The target is a GGDEF domain-containing protein, or possibly one domain of it. Its binding site is mostly helical and mixes hydrophobic and charged side chains.

The target sequence: MPIREELEEEDRRVRQLRIAVHLALSVIGQTNMSLPQAQEMVAATRSMALRLFPGKELAFDLIYLPRFRRLLAERFDDSRPILSG

The starting binder, a nanobody: QVQLQESGGGLVQAGGSLRLSCTTSGRILIIHAVSWFRQAPGEEREFVGAIFRIVGSTYYADSVKGRFTISRDNAKNTFYLQMNSLKTEDTAVYYCAASTGDGSTSTPENYDYWGQGTQVTVSS

Predicted starting complex, target first:
């Protein structure tokens, strides 16, 4: 088994995932879309990640999902506390 | 800024089933994960399972895997813990908790918002 080839392929998949995540974050943060559309983009990004890394669902949910969660809250949360004025 | 309310606890015979509910309100979009923990007298809180709010993926402690299922109803902002094949060692106060942070879902210290707890008692 050529271990070096496995590590190089994994490295390529990591780069692909990082690019896809950065692209998805940029699109959600910079374009007009609804909350359901943004949630669909997060789900699509997760599905791609799981194709690249089968069985690594928890790793995605712990590493990348919080960034999406914060962005969605920043863009769509309209129940923030009322500021006294 | 997030409120959680558990319900559904009670007394049940071993081998039976019970469903707990956790209703969330307030700033729900900041929730990263909702988890169930349980605590028997004199013991530390034990992780039971978690659901990530945005994607709905679920994860369970080995002691409950295959017996407990977490689900959600987004229209009601409510999360459920379906407990099947209950054992006397499942007797505990069950808490739901919400995390807004990035840490482990199994660590109680990473949860900022907690319900008041609901008692589950499994008799033999």
């Amino acid at each position: 088994m050529p271990i070096r080839e496995e590590l190089e392929e994994e490295d390529r998949r990591v780069r692909q995932l990082r690019i896809a995540v950065h692209l998805a974050l940029s699109v959600i943060g910079q374009t007009n879309m609804s909350l359901p559309q943004a949630q669909e983009m997060v789900a699509a990004t997760r599905s791609m990640a799981l194709r690249l890394f089968p069985g690594k669902e928890l790793a995605f949910d712990l590493i990348y999902l919080p960034r999406f969660r914060r962005l969605l809250a920043e863009r769509f949360d309209d129940s923030r506390p009322i500021l006294s004025g | 800024q997030v409120q959680l309310q558990e319900s559904g606890g009670g007394l049940v015979q071993a081998g039976g089933s019970l469903r707990l509910s956790c209703t969330t309100s307030g700033r729900i979009l900041i929730i990263h994960a909702v988890s169930w923990f349980r605590q028997a007298p004199g013991e530390e809180r034990e992780f039971v399972g978690a659901i990530f709010r945005i994607v709905g993926s679920t994860y369970y402690a080995d002691s409950v895997k295959g017996r407990f299922t977490i689900s959600r109803d987004n229209a009601k902002n409510t999360f459920y813990l379906q407990m099947n094949s209950l054992k006397t060692e499942d007797t505990a106060v069950y808490y739901c908790a919400a995390s807004t942070g990035d840490g482990s879902t199994s660590t109680p210290e990473n949860y900022d918002y907690w319900g008041q707890g609901t008692q589950v008692t499994v008799s033999s």

Numbering is sequential along each chain and follows no antibody scheme. Every structure and outcome here comes from computation, with no assay behind it. Each trial makes one mutation in the parent, the best binder so far.

True or false: mutating leucine 29 to phenylalanine would favor binding. False; it is predicted to disfavor binding. In the parent, this CDR1 leucine nestles against the target's Leu35, Phe76 and Asp77. Phenylalanine is also hydrophobic, but its flat ring may suit the space less well. The variant cannot be placed reliably, so its contacts are unknown.

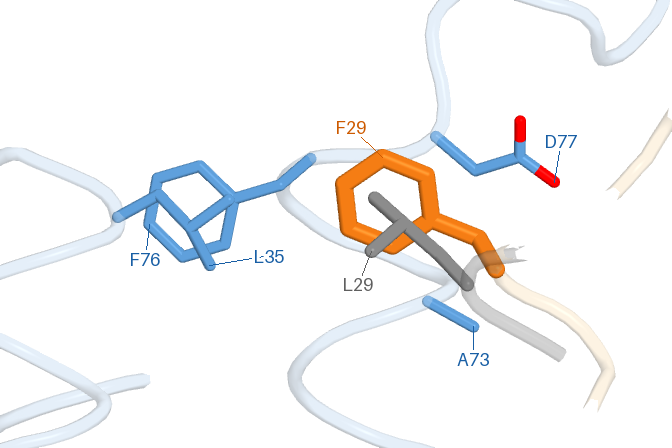
Leucine 29 to phenylalanine, with the old side chain gray, the new one orange, and target Leu35, Ala73, Phe76 and Asp77 blue. Only one of the repeated predictions is pictured each time, with dashes for its possible hydrogen bonds; the text goes by what most predictions agree on, which may be fewer bonds.

Does tyrosine 59 to valine weaken or strengthen the association? It greatly weakens the predicted association. The CDR2 tyrosine lies against target Glu57, Leu58 and Asp61, hydrogen bonding to Asp61 and to the backbone of the other two. No dependable complex emerges with valine, which presumably lacks the reach and the hydroxyl for this job.

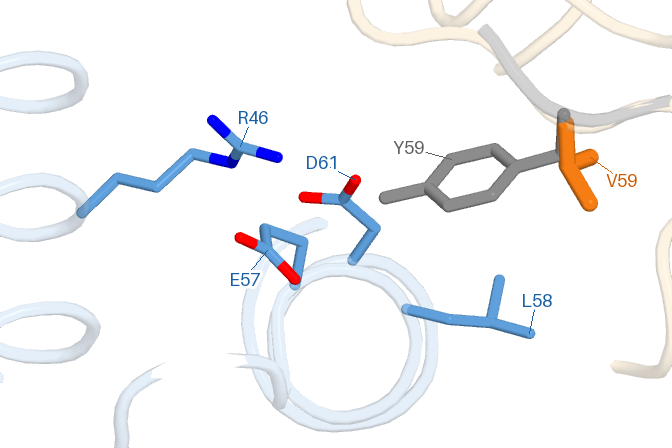
Tyrosine 59 to valine, overlaid on the parent's pose, with target Glu57, Leu58 and Asp61.

How would you rate threonine 105 to isoleucine: helps, hurts or neutral? It helps predicted binding, and the variant becomes the parent. The CDR3 threonine only grazes target Leu62, while isoleucine brushes both Leu58 and Leu62. A nonpolar side chain plausibly suits these leucines, though such faint contacts hardly explain the gain.

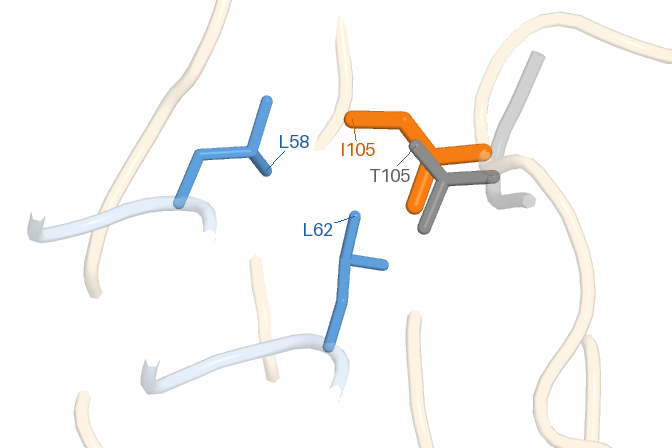
Threonine 105 to isoleucine beside target Leu58 and Leu62.

True or false: relative to this parent, arginine 27 to histidine would favor binding. False; modelled binding weakens. The CDR1 arginine forms a salt bridge with target Asp77. Histidine, shorter and mostly uncharged, instead touches target Ser79 and hydrogen bonds to it, apparently a poor exchange for the charge pair.

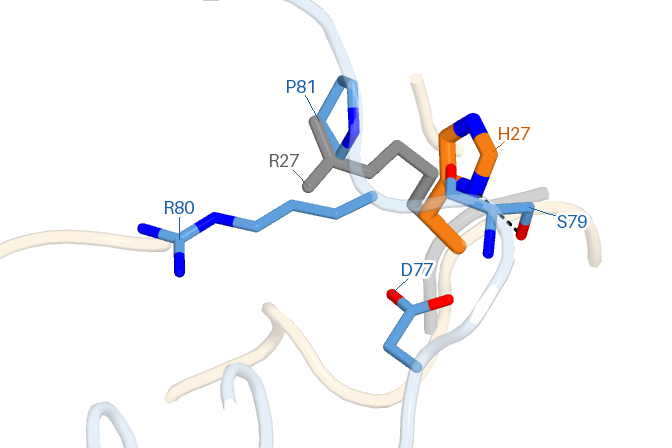
Arginine 27 to histidine near target Asp77, Ser79 and Arg80.

Does threonine 100 to valine weaken or strengthen the association? It does neither to any clear degree in the prediction, so the parent stays. This CDR3 residue makes a backbone hydrogen bond to target Arg69, and valine keeps it. A bond made through the main chain probably has no need of threonine's hydroxyl.

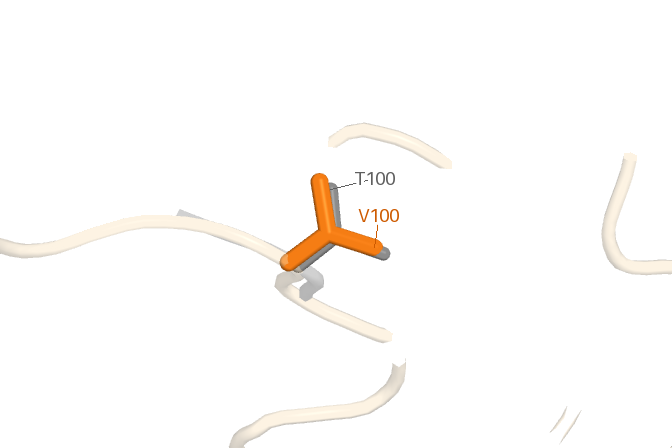
Threonine 100 to valine, with no target residue near enough to draw.

Is phenylalanine 52 to isoleucine helpful, harmful or neutral? It is very harmful to predicted binding. The CDR2 ring rests on target Leu58, Asp61, Leu62 and Leu65, whereas the isoleucine variant has no trustworthy placement. Hydrophobicity alone seems insufficient here, and this leucine-rich patch may need a broad ring to cover it.

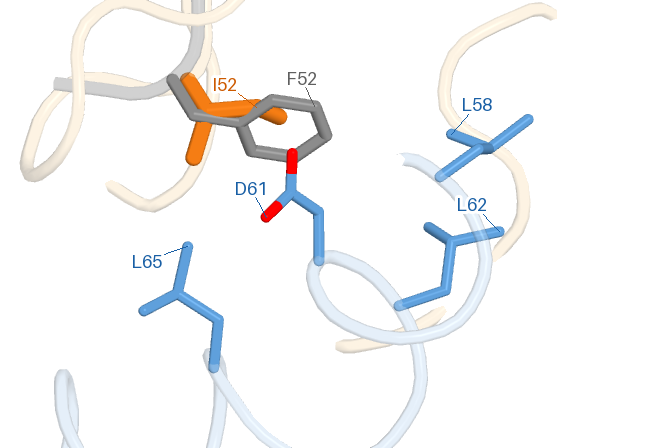
Phenylalanine 52 to isoleucine among target Leu58, Asp61, Leu62 and Leu65.

True or false: leucine 29 to tyrosine would favor binding. False; binding is expected to be far weaker. Leucine's fit against target Leu35, Phe76 and Asp77 gives way to a complex too uncertain to read. A ring tipped with a polar hydroxyl may be awkward in this largely nonpolar spot.

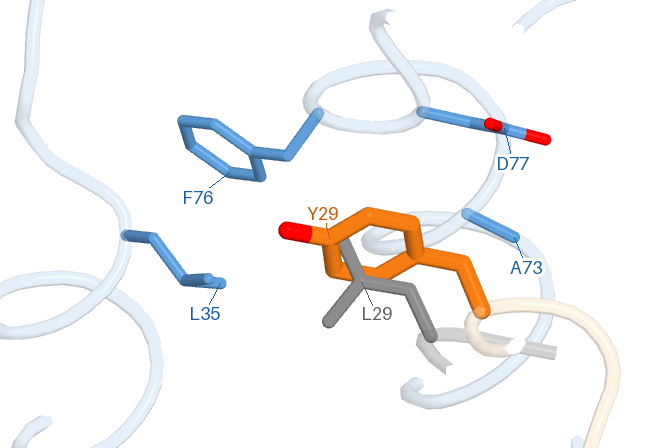
Leucine 29 to tyrosine beside target Leu35, Ala73, Phe76 and Asp77.

Does histidine 32 to arginine weaken or strengthen the association? It sharply weakens the modelled association. The CDR1 histidine sits against target Leu65, Pro66 and Arg69. The variant's geometry is unresolved, but a long, positive side chain here could crowd the site and repel the target's Arg69.

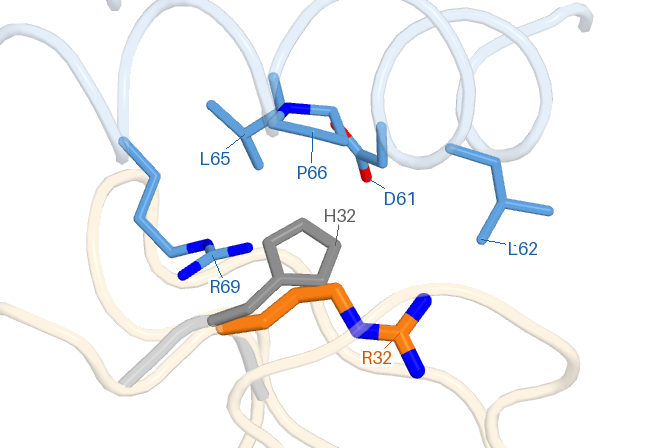
Histidine 32 to arginine near target Leu65, Pro66 and Arg69.

How does serine 57 to arginine rate: helps, hurts or neutral? It hurts predicted binding badly. The small CDR2 serine hydrogen bonds to target Asp61. Arginine could in principle pair with that acid, yet no reliable arrangement appears. Perhaps there is too little room, since opposite charges help only when the side chain fits.

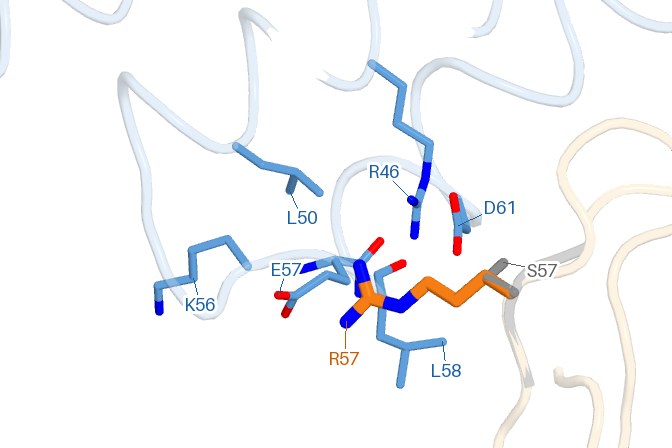
Serine 57 to arginine, overlaid on the parent's pose, with target Arg46, Glu57, Leu58 and Asp61.

True or false: leucine 29 to tryptophan would favor binding. False; it is predicted to disfavor binding strongly. The double ring is probably too bulky for leucine's place against target Leu35, Phe76 and Asp77, although the variant's own contacts cannot be established.

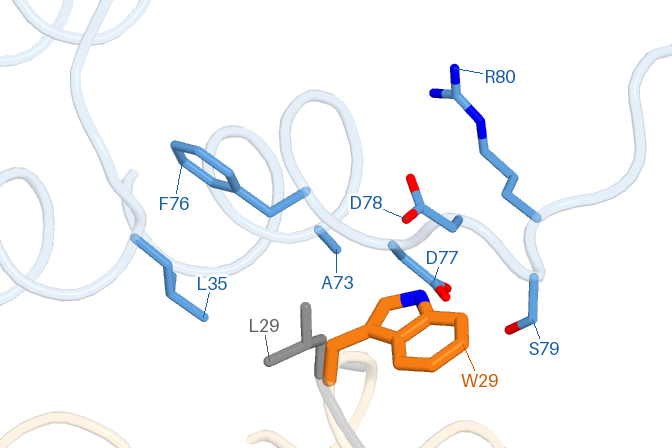
Leucine 29 to tryptophan, overlaid on the parent's pose, with target Leu35, Phe76, Asp77 and Arg80.

Does leucine 29 to valine weaken or strengthen the association? The computed association is much weaker, and the binder's position becomes uncertain. Valine is shorter and branches nearer the backbone, so it may fail to reach target Leu35 and Phe76 as leucine does. With both smaller and larger residues losing, shape appears to matter.

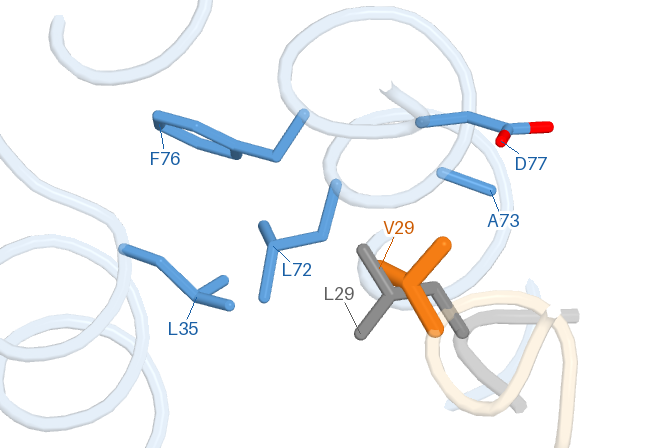
Leucine 29 to valine near target Leu35, Leu72, Phe76 and Asp77.

Would you call arginine 27 to glutamine helpful, harmful or neutral? It is harmful to predicted binding. The salt bridge to target Asp77 gives way to a hydrogen bond with target Ser79, and binder Leu29 gains a contact with target Ala73. As with histidine, the new contacts seem unable to make up for the lost charge.

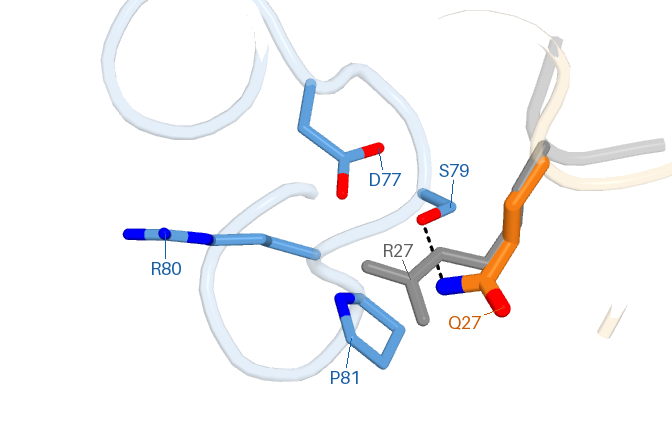
Arginine 27 to glutamine beside target Asp77, Ser79 and Arg80.

True or false: isoleucine 54 to leucine would favor binding. True; predicted binding improves, and the mutation joins Ile105 in the parent. The CDR2 isoleucine touches target Val42, Leu65, Arg69 and Leu72. Leucine keeps these neighbors and also reaches target Phe68. The two side chains are the same size, so moving the branch outward likely fills this hydrophobic recess better.

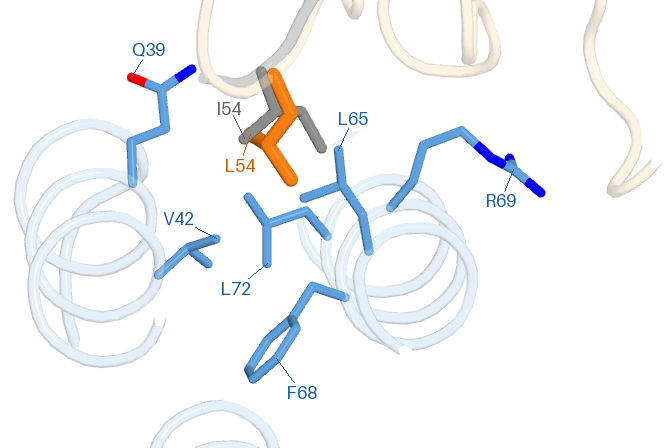
Isoleucine 54 to leucine among target Val42, Leu65, Phe68, Arg69 and Leu72.

Does leucine 54 to tryptophan weaken or strengthen the association? It severely weakens the predicted association. Leucine sits among target Val42, Leu65, Phe68, Arg69 and Leu72, while tryptophan yields no credible bound structure. A recess that accepts leucine or isoleucine probably cannot hold so large a ring system.

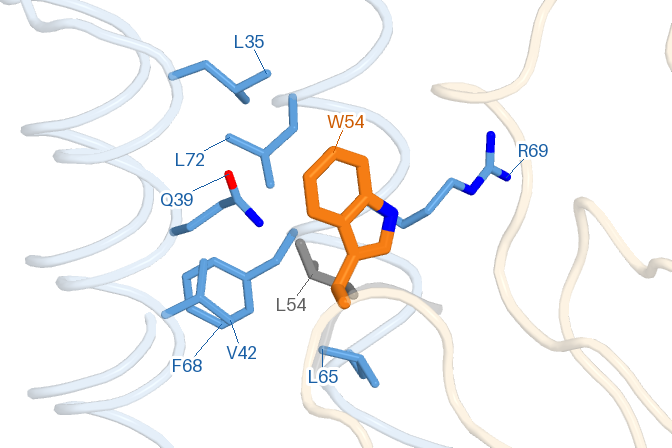
Leucine 54 to tryptophan near target Val42, Leu65, Phe68, Arg69 and Leu72.

How would you rate leucine 29 to arginine: helps, hurts or neutral? It hurts modelled binding greatly. In the current parent, leucine contacts target Leu35, Ala73, Phe76 and Asp77. Arginine offers only a hydrogen bond to the backbone of Phe76 and forms no salt bridge with Asp77. The lost nonpolar packing is the likely cost.

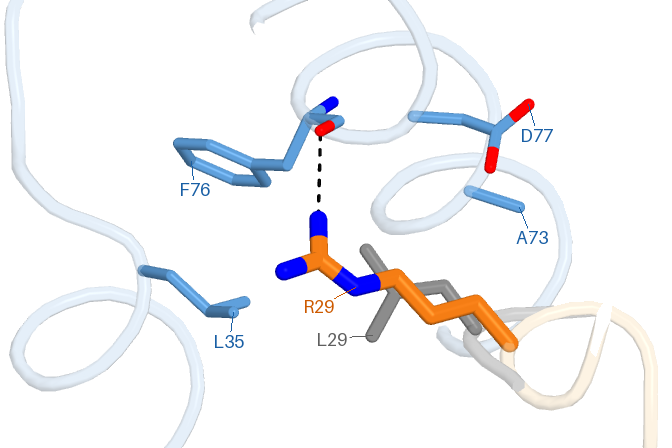
Leucine 29 to arginine beside target Leu35, Ala73, Phe76 and Asp77.

True or false: histidine 32 to aspartate would favor binding. True; binding is predicted to strengthen, and this variant becomes the parent. Aspartate gives up histidine's contact with target Leu65, stays against Pro66 and Arg69, and adds a salt bridge to Arg69. Elsewhere, binder Leu54 loses touch with target Leu65, and binder Asp102 with target Pro66. The charge pair seems to outweigh these losses, which also fits arginine's poor showing at this position.

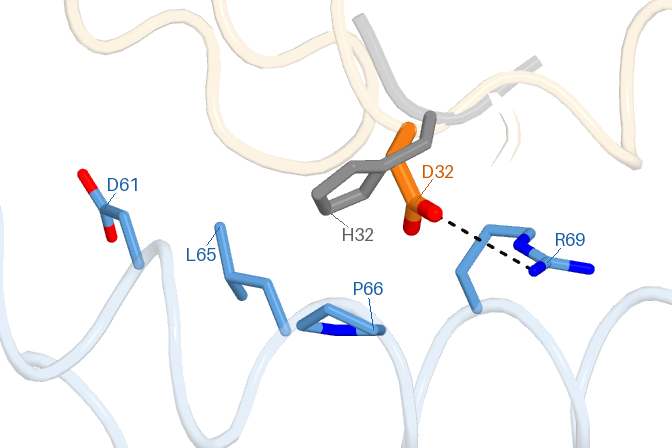
Histidine 32 to aspartate near target Leu65, Pro66 and Arg69.

Does isoleucine 30 to aspartate weaken or strengthen the association? It greatly weakens the computed association. This CDR1 position keeps its backbone hydrogen bond to target Arg69 and gains a salt bridge with target Arg80. However, the new acid lies close to target Asp77, and binder Leu29 loses contact with target Leu35. Repulsion and disturbed packing probably cost more than the bridge returns.

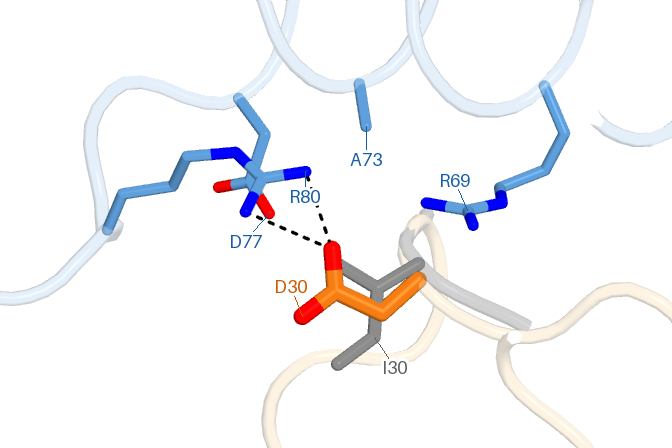
Isoleucine 30 to aspartate among target Arg69, Ala73, Asp77 and Arg80.

On this parent, is leucine 29 to tyrosine helpful, harmful or neutral? It is harmful to predicted binding, though less so than on the earlier parent. Tyrosine keeps the contact with target Asp77 but loses Leu35, Ala73 and Phe76, suggesting that the ring cannot settle where leucine does.

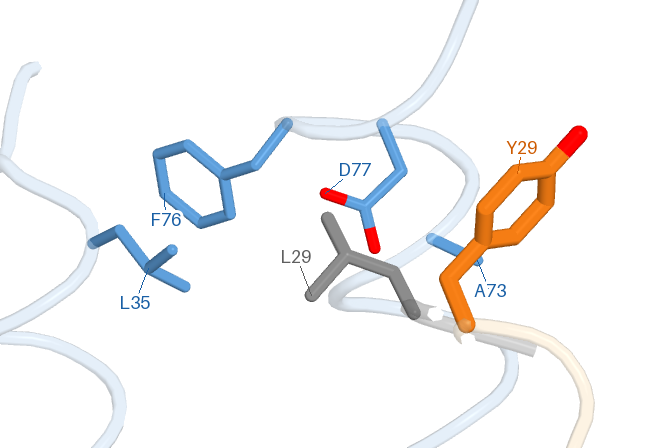
Leucine 29 to tyrosine with target Leu35, Ala73, Phe76 and Asp77.

The best design overall carries threonine 105 to isoleucine, isoleucine 54 to leucine and histidine 32 to aspartate. It is predicted to bind far better than the start, and its interface is modelled with confidence.

Its sequence: QVQLQESGGGLVQAGGSLRLSCTTSGRILIIDAVSWFRQAPGEEREFVGAIFRLVGSTYYADSVKGRFTISRDNAKNTFYLQMNSLKTEDTAVYYCAASTGDGSISTPENYDYWGQGTQVTVSS

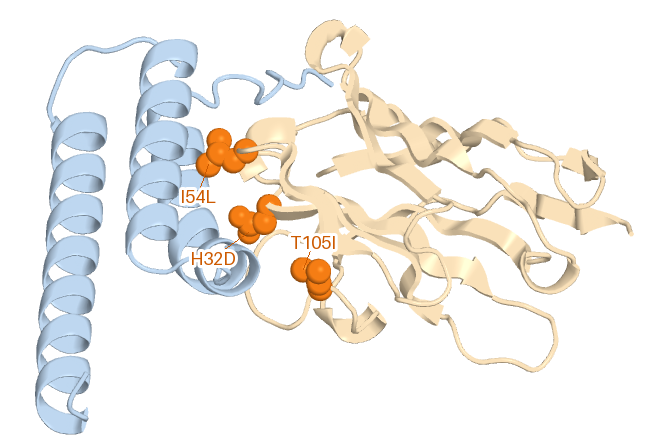
The whole final complex, with the target pale blue, the binder pale orange, and side chains that differ from the start as orange spheres.

What, then, does this target want from a binder? In CDR1, the predictions favor a positive Arg27 facing target Asp77, a negative Asp32 facing target Arg69, and Leu29 against target Leu35, Ala73 and Phe76, where leucine beats every replacement tried. In CDR2, they favor aromatic Phe52 over the target's leucine patch, aliphatic Leu54 reaching target Phe68, and a small Ser57 and a long Tyr59 both hydrogen bonding to target Asp61. In CDR3, they prefer nonpolar Ile105 and accept threonine or valine at position 100. Binder Val55, against target Arg46 and Leu65, and binder Asp102, paired with target Arg70, also belong to the interface but are untested.

The predictions disfavor removing the charge at binder position 27, altering leucine's shape at 29, placing an acid at 30, putting arginine at 32 or 57, overfilling 54, and trading the rings at 52 and 59 for smaller branched side chains.